The starting design is a 90-residue minibinder set against glutaredoxin from Theileria orientalis. Every structure and binding effect described here comes from computation, not measurement.

Target sequence: MSKLEDLGFKSKNITRRTFSTEGDLEKEIEEKLKKTIESEKILIFIKGTPEDPQCKYSAKMIEILNNYKLNDYAYINVFSHELLRKCVKNVSNWPTFPQLYIKGKLIGGCDVVDELHSSGELEKLF

Starting design: EEKLSEEDKELIEKYADLPIMEAGLEYAINAIIEGEKLSKRELFLMLVLARAAKAQGYIANYARFKVLYNALTNPEKKKRFLEEVKEYDQ

The two are predicted to dock like this:
Amino acid sequence: MSKLEDLGFKSKNITRRTFSTEGDLEKEIEEKLKKTIESEKILIFIKGTPEDPQCKYSAKMIEILNNYKLNDYAYINVFSHELLRKCVKNVSNWPTFPQLYIKGKLIGGCDVVDELHSSGELEKLF
Amino acid sequence: EEKLSEEDKELIEKYADLPIMEAGLEYAINAIIEGEKLSKRELFLMLVLARAAKAQGYIANYARFKVLYNALTNPEKKKRFLEEVKEYDQ
Repeated sequence: MSKLEDLGFKSKNITRRTFSTEGDLEKEIEEKLKKTIESEKILIFIKGTPEDPQCKYSAKMIEILNNYKLNDYAYINVFSHELLRKCVKNVSNWPTFPQLYIKGKLIGGCDVVDELHSSGELEKLF
Repeated sequence: EEKLSEEDKELIEKYADLPIMEAGLEYAINAIIEGEKLSKRELFLMLVLARAAKAQGYIANYARFKVLYNALTNPEKKKRFLEEVKEYDQ
């Protein structure tokens, strides 16, 4: 019996999104992503770069992070490879960009990070 | 605002661990993307999972539940969330 069904969620709506492998390249990219996520203390997946964000949500994420005077953080431009956006979504199970990872754990996208910033909780996660 | 039954509270206390929170987050994401409406009970359970996440110190999960709940219940927030989902628009 699914634990979600025990809580009262409908069984027909209990679906894990699974990566549909298109080929060995996607698996290779996803394995590299997992390794990078584990190796970087702070990692963001953004559209563009921190100096030239290519969407308003990526720009907002950068502005929020700038409030914390972080010595460094890593970024990956999700436009740098055509499969990257799909592979990142599959690894994270979170469907939006940008995405923030801290110490190997997904924090969330722009709205989640903004919520944590506004509540004073984001500071505690670095 | 419906109150939880004692059975519901006991189940949440026993089973509201990280795997359950993650499954609840996926449930909410799928509902938003597919345009499925959640029942009042399902929405209330999302708030209970959020409360469990906060009480157990899983603050990122708490924030995720709040964002997804707002998207499930507020058409403007749902539209904004779906804009972020689409790969080809901003």

Binder helices 2 and 3 lie along the target's N-terminal stretch, including L4, F9 and R17. Helix 4 covers target I107, V112, E115 and L116, while helix 5 rests against target Y57, P95, T96 and D111. Each candidate makes one or two swaps in the current lead, initially this design.

## Candidate 1

What happens when R80V puts a small hydrophobic residue in binder helix 5?

Result: Predicted binding is about unchanged, and the starting design stays. Arginine lies against target Y57 and forms a salt bridge with D111, whereas valine only grazes Y57. That bridge appears dispensable here, though a new contact between binder Y15 and target L7 may compensate.

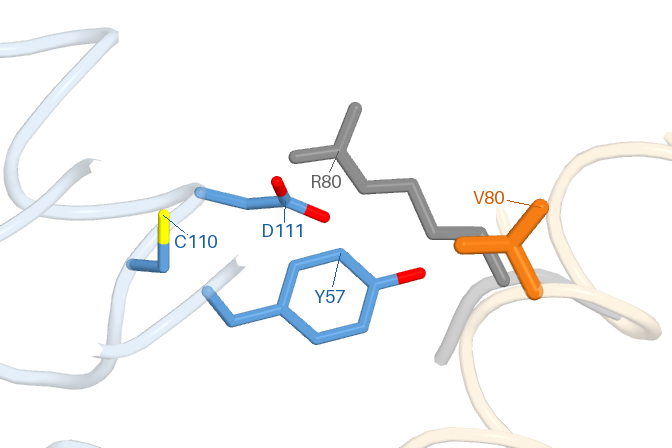
R80V near target Y57, C110 and D111, with the old side chain gray, the new one orange and target residues blue. Throughout, dashed lines are the polar contacts of just the one model drawn; the text goes by what most predictions agree on, which may be fewer bonds.

## Candidate 2

How does F81Y, which adds a hydroxyl in helix 5, affect the interface?

Result: The swap brings a predicted gain and becomes the current lead. The ring keeps its place against target P95 and T96 and now also hydrogen-bonds to D111. Adding a polar partner while preserving the packing probably helps, although other contacts change too, including a new salt bridge from binder E87 to target R85.

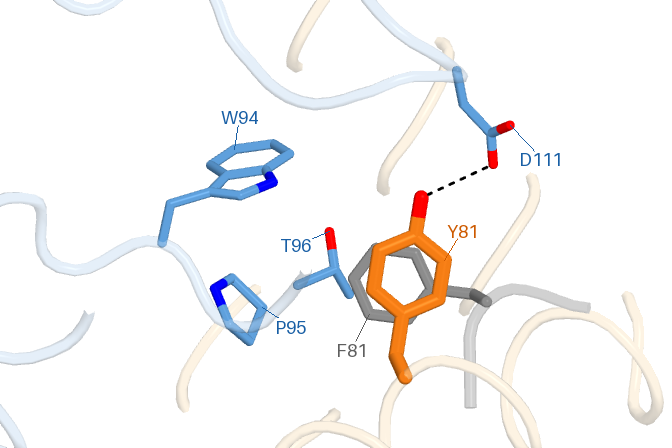
F81Y beside target W94, P95, T96 and D111.

## Candidate 3

What follows from pairing A23Y in helix 2 with Y81K in helix 5?

Result: The predicted loss is large, and both swaps are dropped. In the lead, binder A23 touches target L4, and Y81 meets P95, T96 and D111. The candidate cannot be placed reliably on the target, so its contacts are unknown. Crowding at 23 or losing the ring at 81 could be responsible.

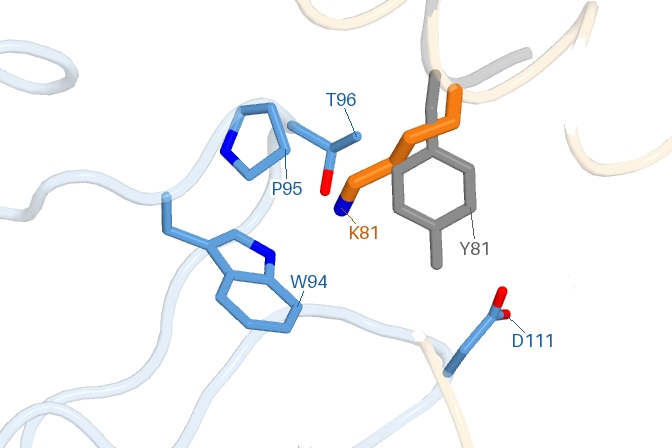
Y81K near target P95, T96 and D111, with the variant laid onto the earlier design's pose.

## Candidate 4

Does the larger, aromatic side chain of I20F in helix 2 make a difference?

Result: Expected affinity stays about level, so the lead is unchanged. Isoleucine touches target K3, and phenylalanine extends to L4 and L7 as well. Extra hydrophobic contact at the target's N-terminus seems to count for little.

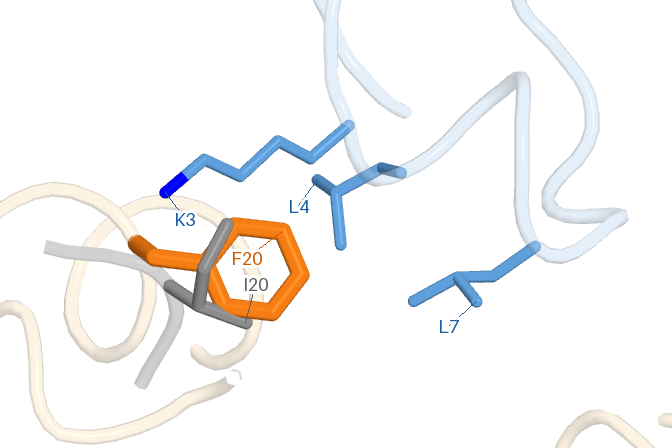
I20F beside target K3, L4 and L7.

## Candidate 5

How does helix 5 respond to the positive charge of V85K?

Result: The modelled interface deteriorates sharply, and the swap is discarded. Valine rests on target F19 in the lead, while lysine lies against P95 and near the positive K89. The binder moves, and helix 2 loses contacts with target K3, L4 and F9. Charge repulsion is a plausible cause.

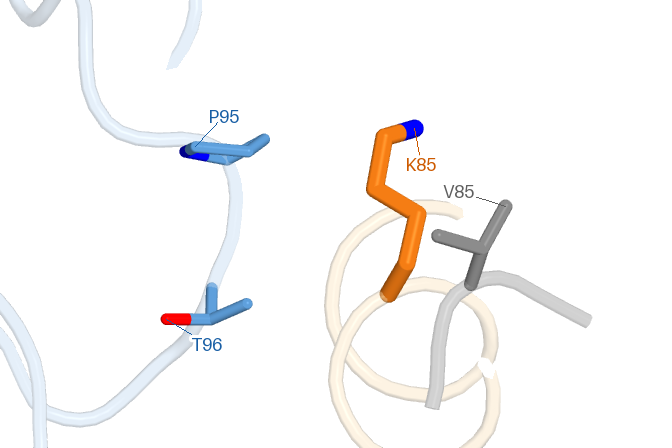
V85K near target P95 and T96, with the old binder laid onto the new pose.

## Candidate 6

What does Y27V, trading a ring for a short branch in helix 2, do?

Result: This candidate is predicted to bind worse and is set aside. Tyrosine spans target F9, K10, N13 and I14 and hydrogen-bonds to the K10 backbone. Valine makes no lasting contact, and the binder repositions, suggesting that the ring helps brace this arrangement.

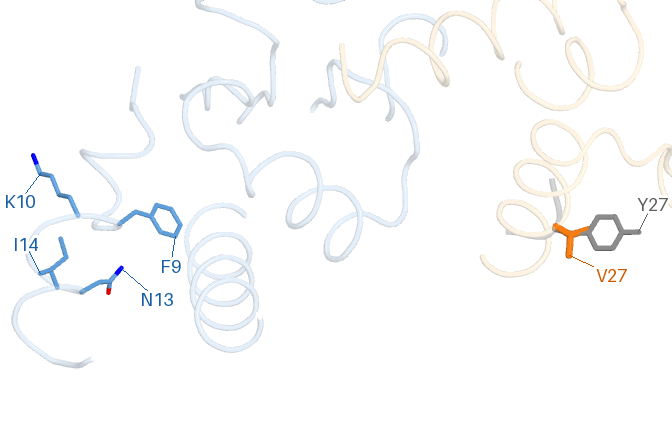
Y27V beside target F9, K10, N13 and I14.

## Candidate 7

How does the smaller, more polar residue of I59T fare in helix 4?

Result: There is a predicted loss, so isoleucine stays. It touches target E121 and L125, while threonine reaches only E121. A short polar side chain may cover this patch poorly, though binder Y88 also changes partners.

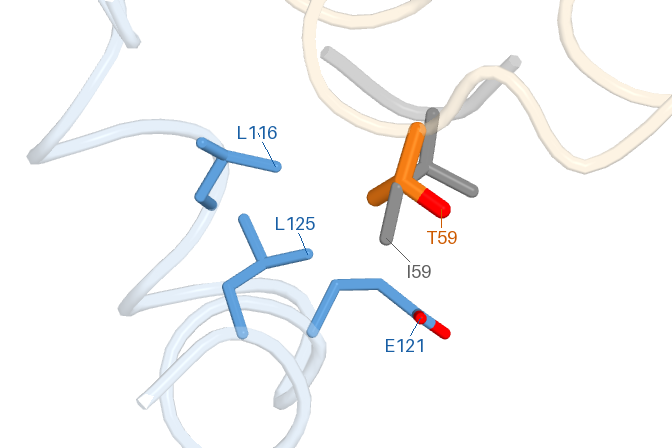
I59T near target L116, E121 and L125.

## Candidate 8

What comes of combining I33V in helix 2 with L49Y in helix 3?

Result: The pair is expected to reduce affinity and is not kept. Binder I33 lies against target R17 and F19, but valine merely brushes P95. Binder L49 meets target F9, while tyrosine finds no stable partner. The binder settles differently, and either disrupted hydrophobic contact could explain the loss.

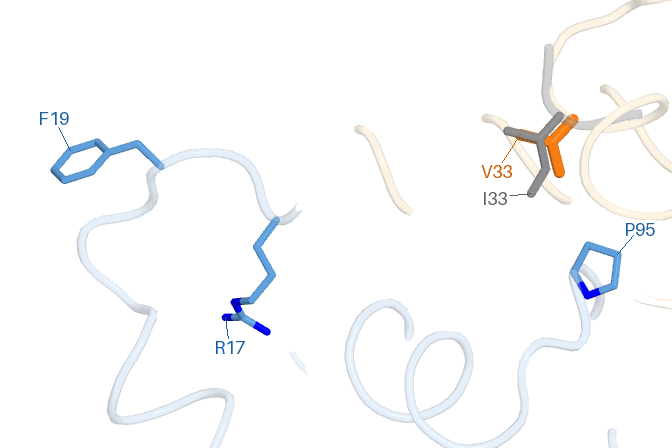
I33V near target R17, F19 and P95.

## Candidate 9

What is the effect of I59M, an unbranched, flexible side chain in helix 4?

Result: The modelled interface improves, making this the current lead. Like threonine, methionine keeps target E121 and loses L125, so those contacts cannot explain their opposite outcomes. Its length may suit the site, and a new salt bridge between binder D17 and target K3 may contribute.

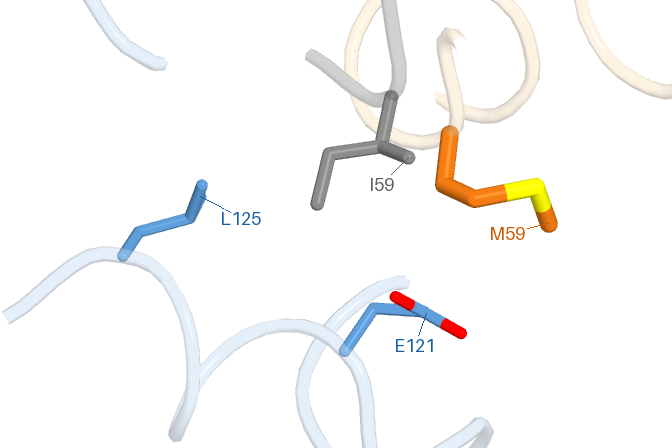
I59M beside target E121 and L125.

## Candidate 10

What happens when E26I replaces an acid in helix 2 with a hydrophobic residue?

Result: A large predicted loss leaves the lead as it is. Glutamate only skims target R16, and isoleucine actually makes fuller contact with it. However, binder E42 loses target K10, and binder I29 exchanges N93 for P95. A negative charge near R16 may help, but the contacts do not account for so large a drop.

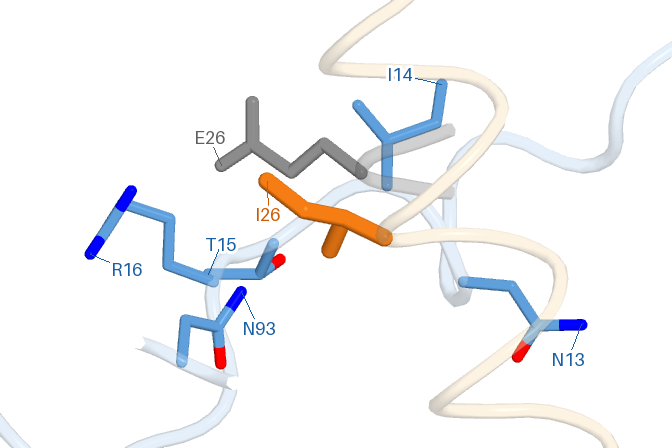
E26I near target T15, R16 and N93.

## Candidate 11

How do N30D in helix 2 and Y81F in helix 5 act together?

Result: The design is predicted to bind worse, and neither swap is retained. Binder position 30 trades a hydrogen bond to target N93 for a salt bridge with K12 and contact with I14. F81 keeps target P95 and T96 but cannot hydrogen-bond to D111. This agrees with candidate 2, although N30D may share responsibility.

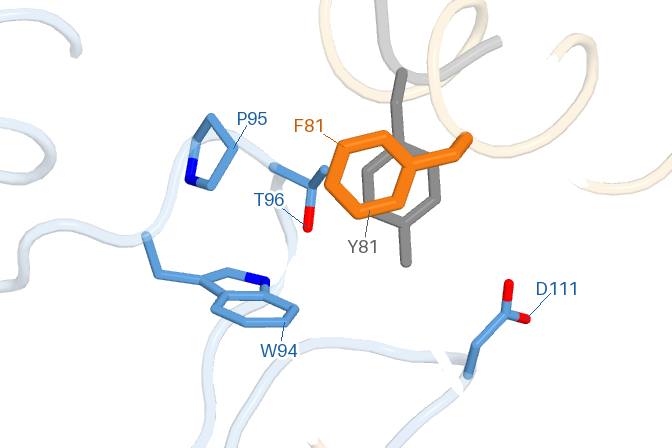
Y81F beside target W94, P95, T96 and D111.

## Candidate 12

Where do D17N in a binder loop and I29L in helix 2 take the design?

Result: The pair is expected to reduce affinity greatly and is dropped. Neutral asparagine loses the salt bridge to target K3. Leucine keeps target W94 but touches P95 instead of N93, and binder Y81 loses its hydrogen bond to D111. The lost polar links may matter, but the two swaps cannot be separated.

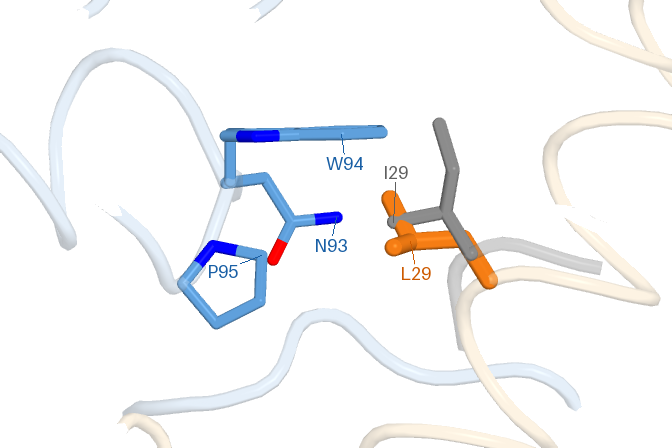
I29L beside target N93, W94 and P95.

## Candidate 13

What do M59R in helix 4 and E84Q in helix 5 do in combination?

Result: The pair is expected to enhance affinity and becomes the current lead. Arginine forms a salt bridge with target E121 and reaches L125 and K124, despite the latter's like charge. Glutamine gives up glutamate's salt bridge to target K47 and its hydrogen bonds with K89 and F97, keeps T96, and gains Y57 and a hydrogen bond to D111.

The binder shifts, adding helix 4 contacts with target W94, I107 and E115 while releasing K3 and N13. Both swaps plausibly suit the acidic residues they now meet, but neither can be credited alone.

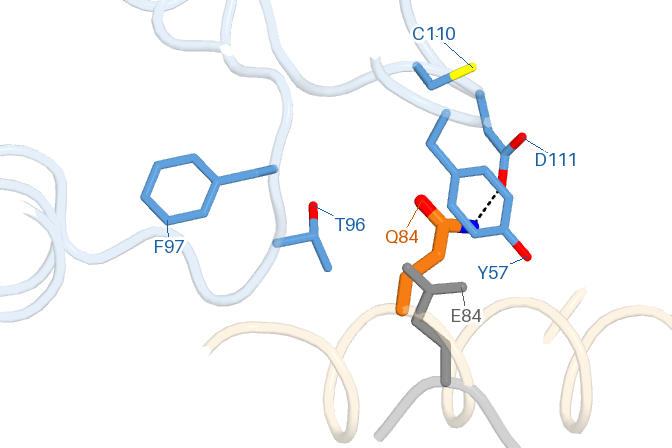
E84Q near target Y57, T96, F97 and D111, with the old binder laid onto the new pose.

## Candidate 14

How does histidine compare with lysine when K66H is made in helix 4?

Result: The modelled interface deteriorates, so lysine remains. Its salt bridge with target E115 becomes a hydrogen bond. Histidine is shorter and mostly uncharged, which probably makes it a poorer partner for this glutamate.

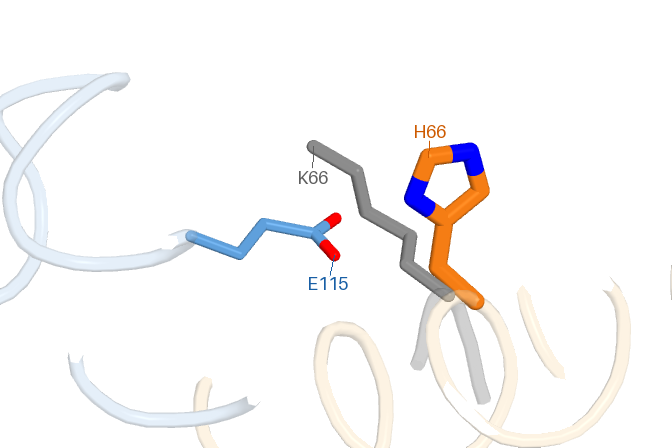
K66H beside target E115, with the old binder laid onto the new pose.

## Candidate 15

What does the hydrophobic swap E87L do in helix 5?

Result: The candidate is predicted to bind far worse and is discarded. The backbone hydrogen bond with target K47 survives, and leucine adds contact with Y57, but binder D89 loses its salt bridge to target R85. Removing an acid near these basic residues may be costly, though the contacts only partly explain the drop.

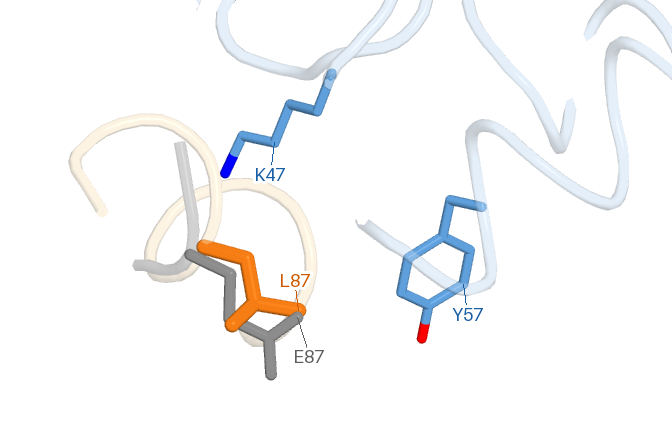
E87L near target K47 and Y57, with the old binder laid onto the new pose.

## Candidate 16

What follows when E83R reverses a charge in helix 5?

Result: Predicted binding holds roughly steady, and the lead stands. Glutamate touches and hydrogen-bonds to target Y57, whereas arginine loses both interactions and approaches the positive K56. The position may be tolerant, or renewed helix 2 contacts with target K3, N13 and I14 may offset the cost.

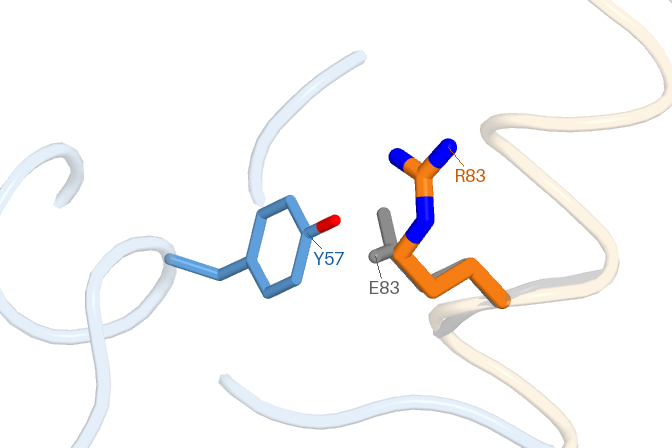
E83R near target Y57, with the old binder laid onto the new pose.

## Candidate 17

Does Q90L, at the binder's C-terminus, alter the picture?

Result: There is no clear predicted change, and glutamine stays. Both side chains only brush target K47 and F79, probably too lightly for their chemistry to matter.

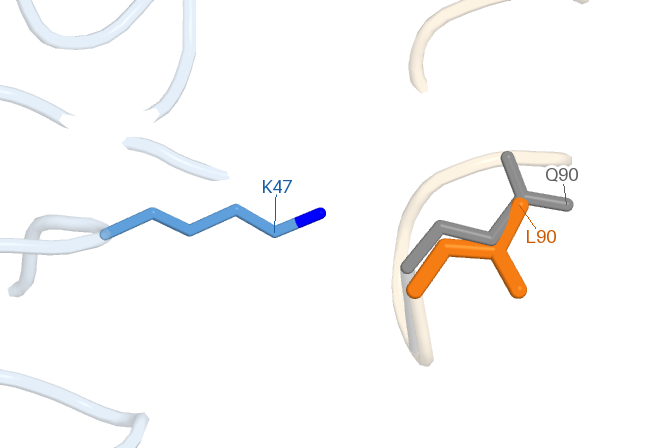
Q90L near target K47.

## Candidate 18

How does the design respond to K66I in helix 4 together with R80Y in helix 5?

Result: The predicted loss is large, and neither swap is adopted. Isoleucine gives up the salt bridge to target E115. Tyrosine loses the bridge to D111 but keeps Y57, adds T96 and hydrogen-bonds to the F97 backbone. The binder moves, and its Q84 loses target Y57 and D111. Candidates 1 and 14 make the E115 bridge the likelier culprit, though tyrosine's bulk could also contribute.

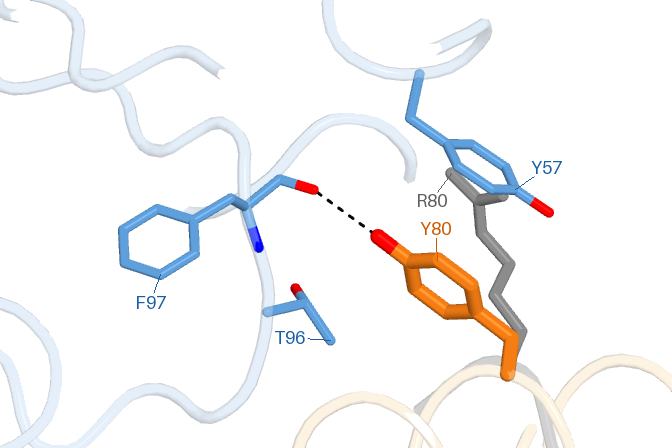
R80Y near target Y57, T96 and F97, with the old binder laid onto the new pose.

## What this target wants

Candidate 13 is the best design overall. It carries I59R, F81Y and E84Q relative to the start and is predicted to bind far better, with a confidently modelled interface.

Final design: EEKLSEEDKELIEKYADLPIMEAGLEYAINAIIEGEKLSKRELFLMLVLARAAKAQGYRANYARFKVLYNALTNPEKKKRYLEQVKEYDQ

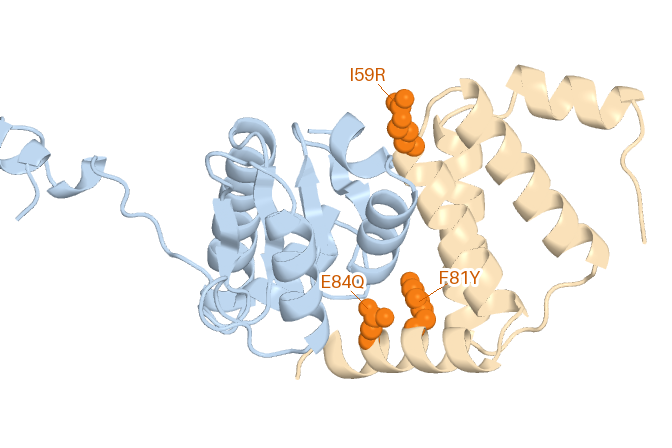
The final complex, with the target pale blue, the binder pale orange and side chains that differ from the start as orange spheres.

The predictions favor an interface carried mainly by binder helices 4 and 5. In helix 4, long positive side chains at 59 and 66 pair with target E121 and E115. Between and beside them, small or hydrophobic A60, A63 and V67 cover target I107, L116 and V112, while binder R64 lies against W94 and hydrogen-bonds to the L106 and I107 backbone.

In helix 5, the predictions favor a neutral hydrogen-bonding residue at 84 facing target D111, though it was only tested alongside R59. Tyrosine is favored at 81, even though its D111 bond is absent from the final model. Binder I29, V85 and Y88 gather around target P95, and acids at 87 and 89 lie near target K47 and R85. Positions 20, 80, 83 and 90 each tolerate the single swap tried.

The models argue against lysine at 85, threonine at 59, histidine at 66, valine at 27, and trading the acids at 26 or 87 for hydrophobic residues. Extra hydrophobic contact alone brings no predicted gain, so they favor keeping the existing packing while matching the target's charged and polar groups.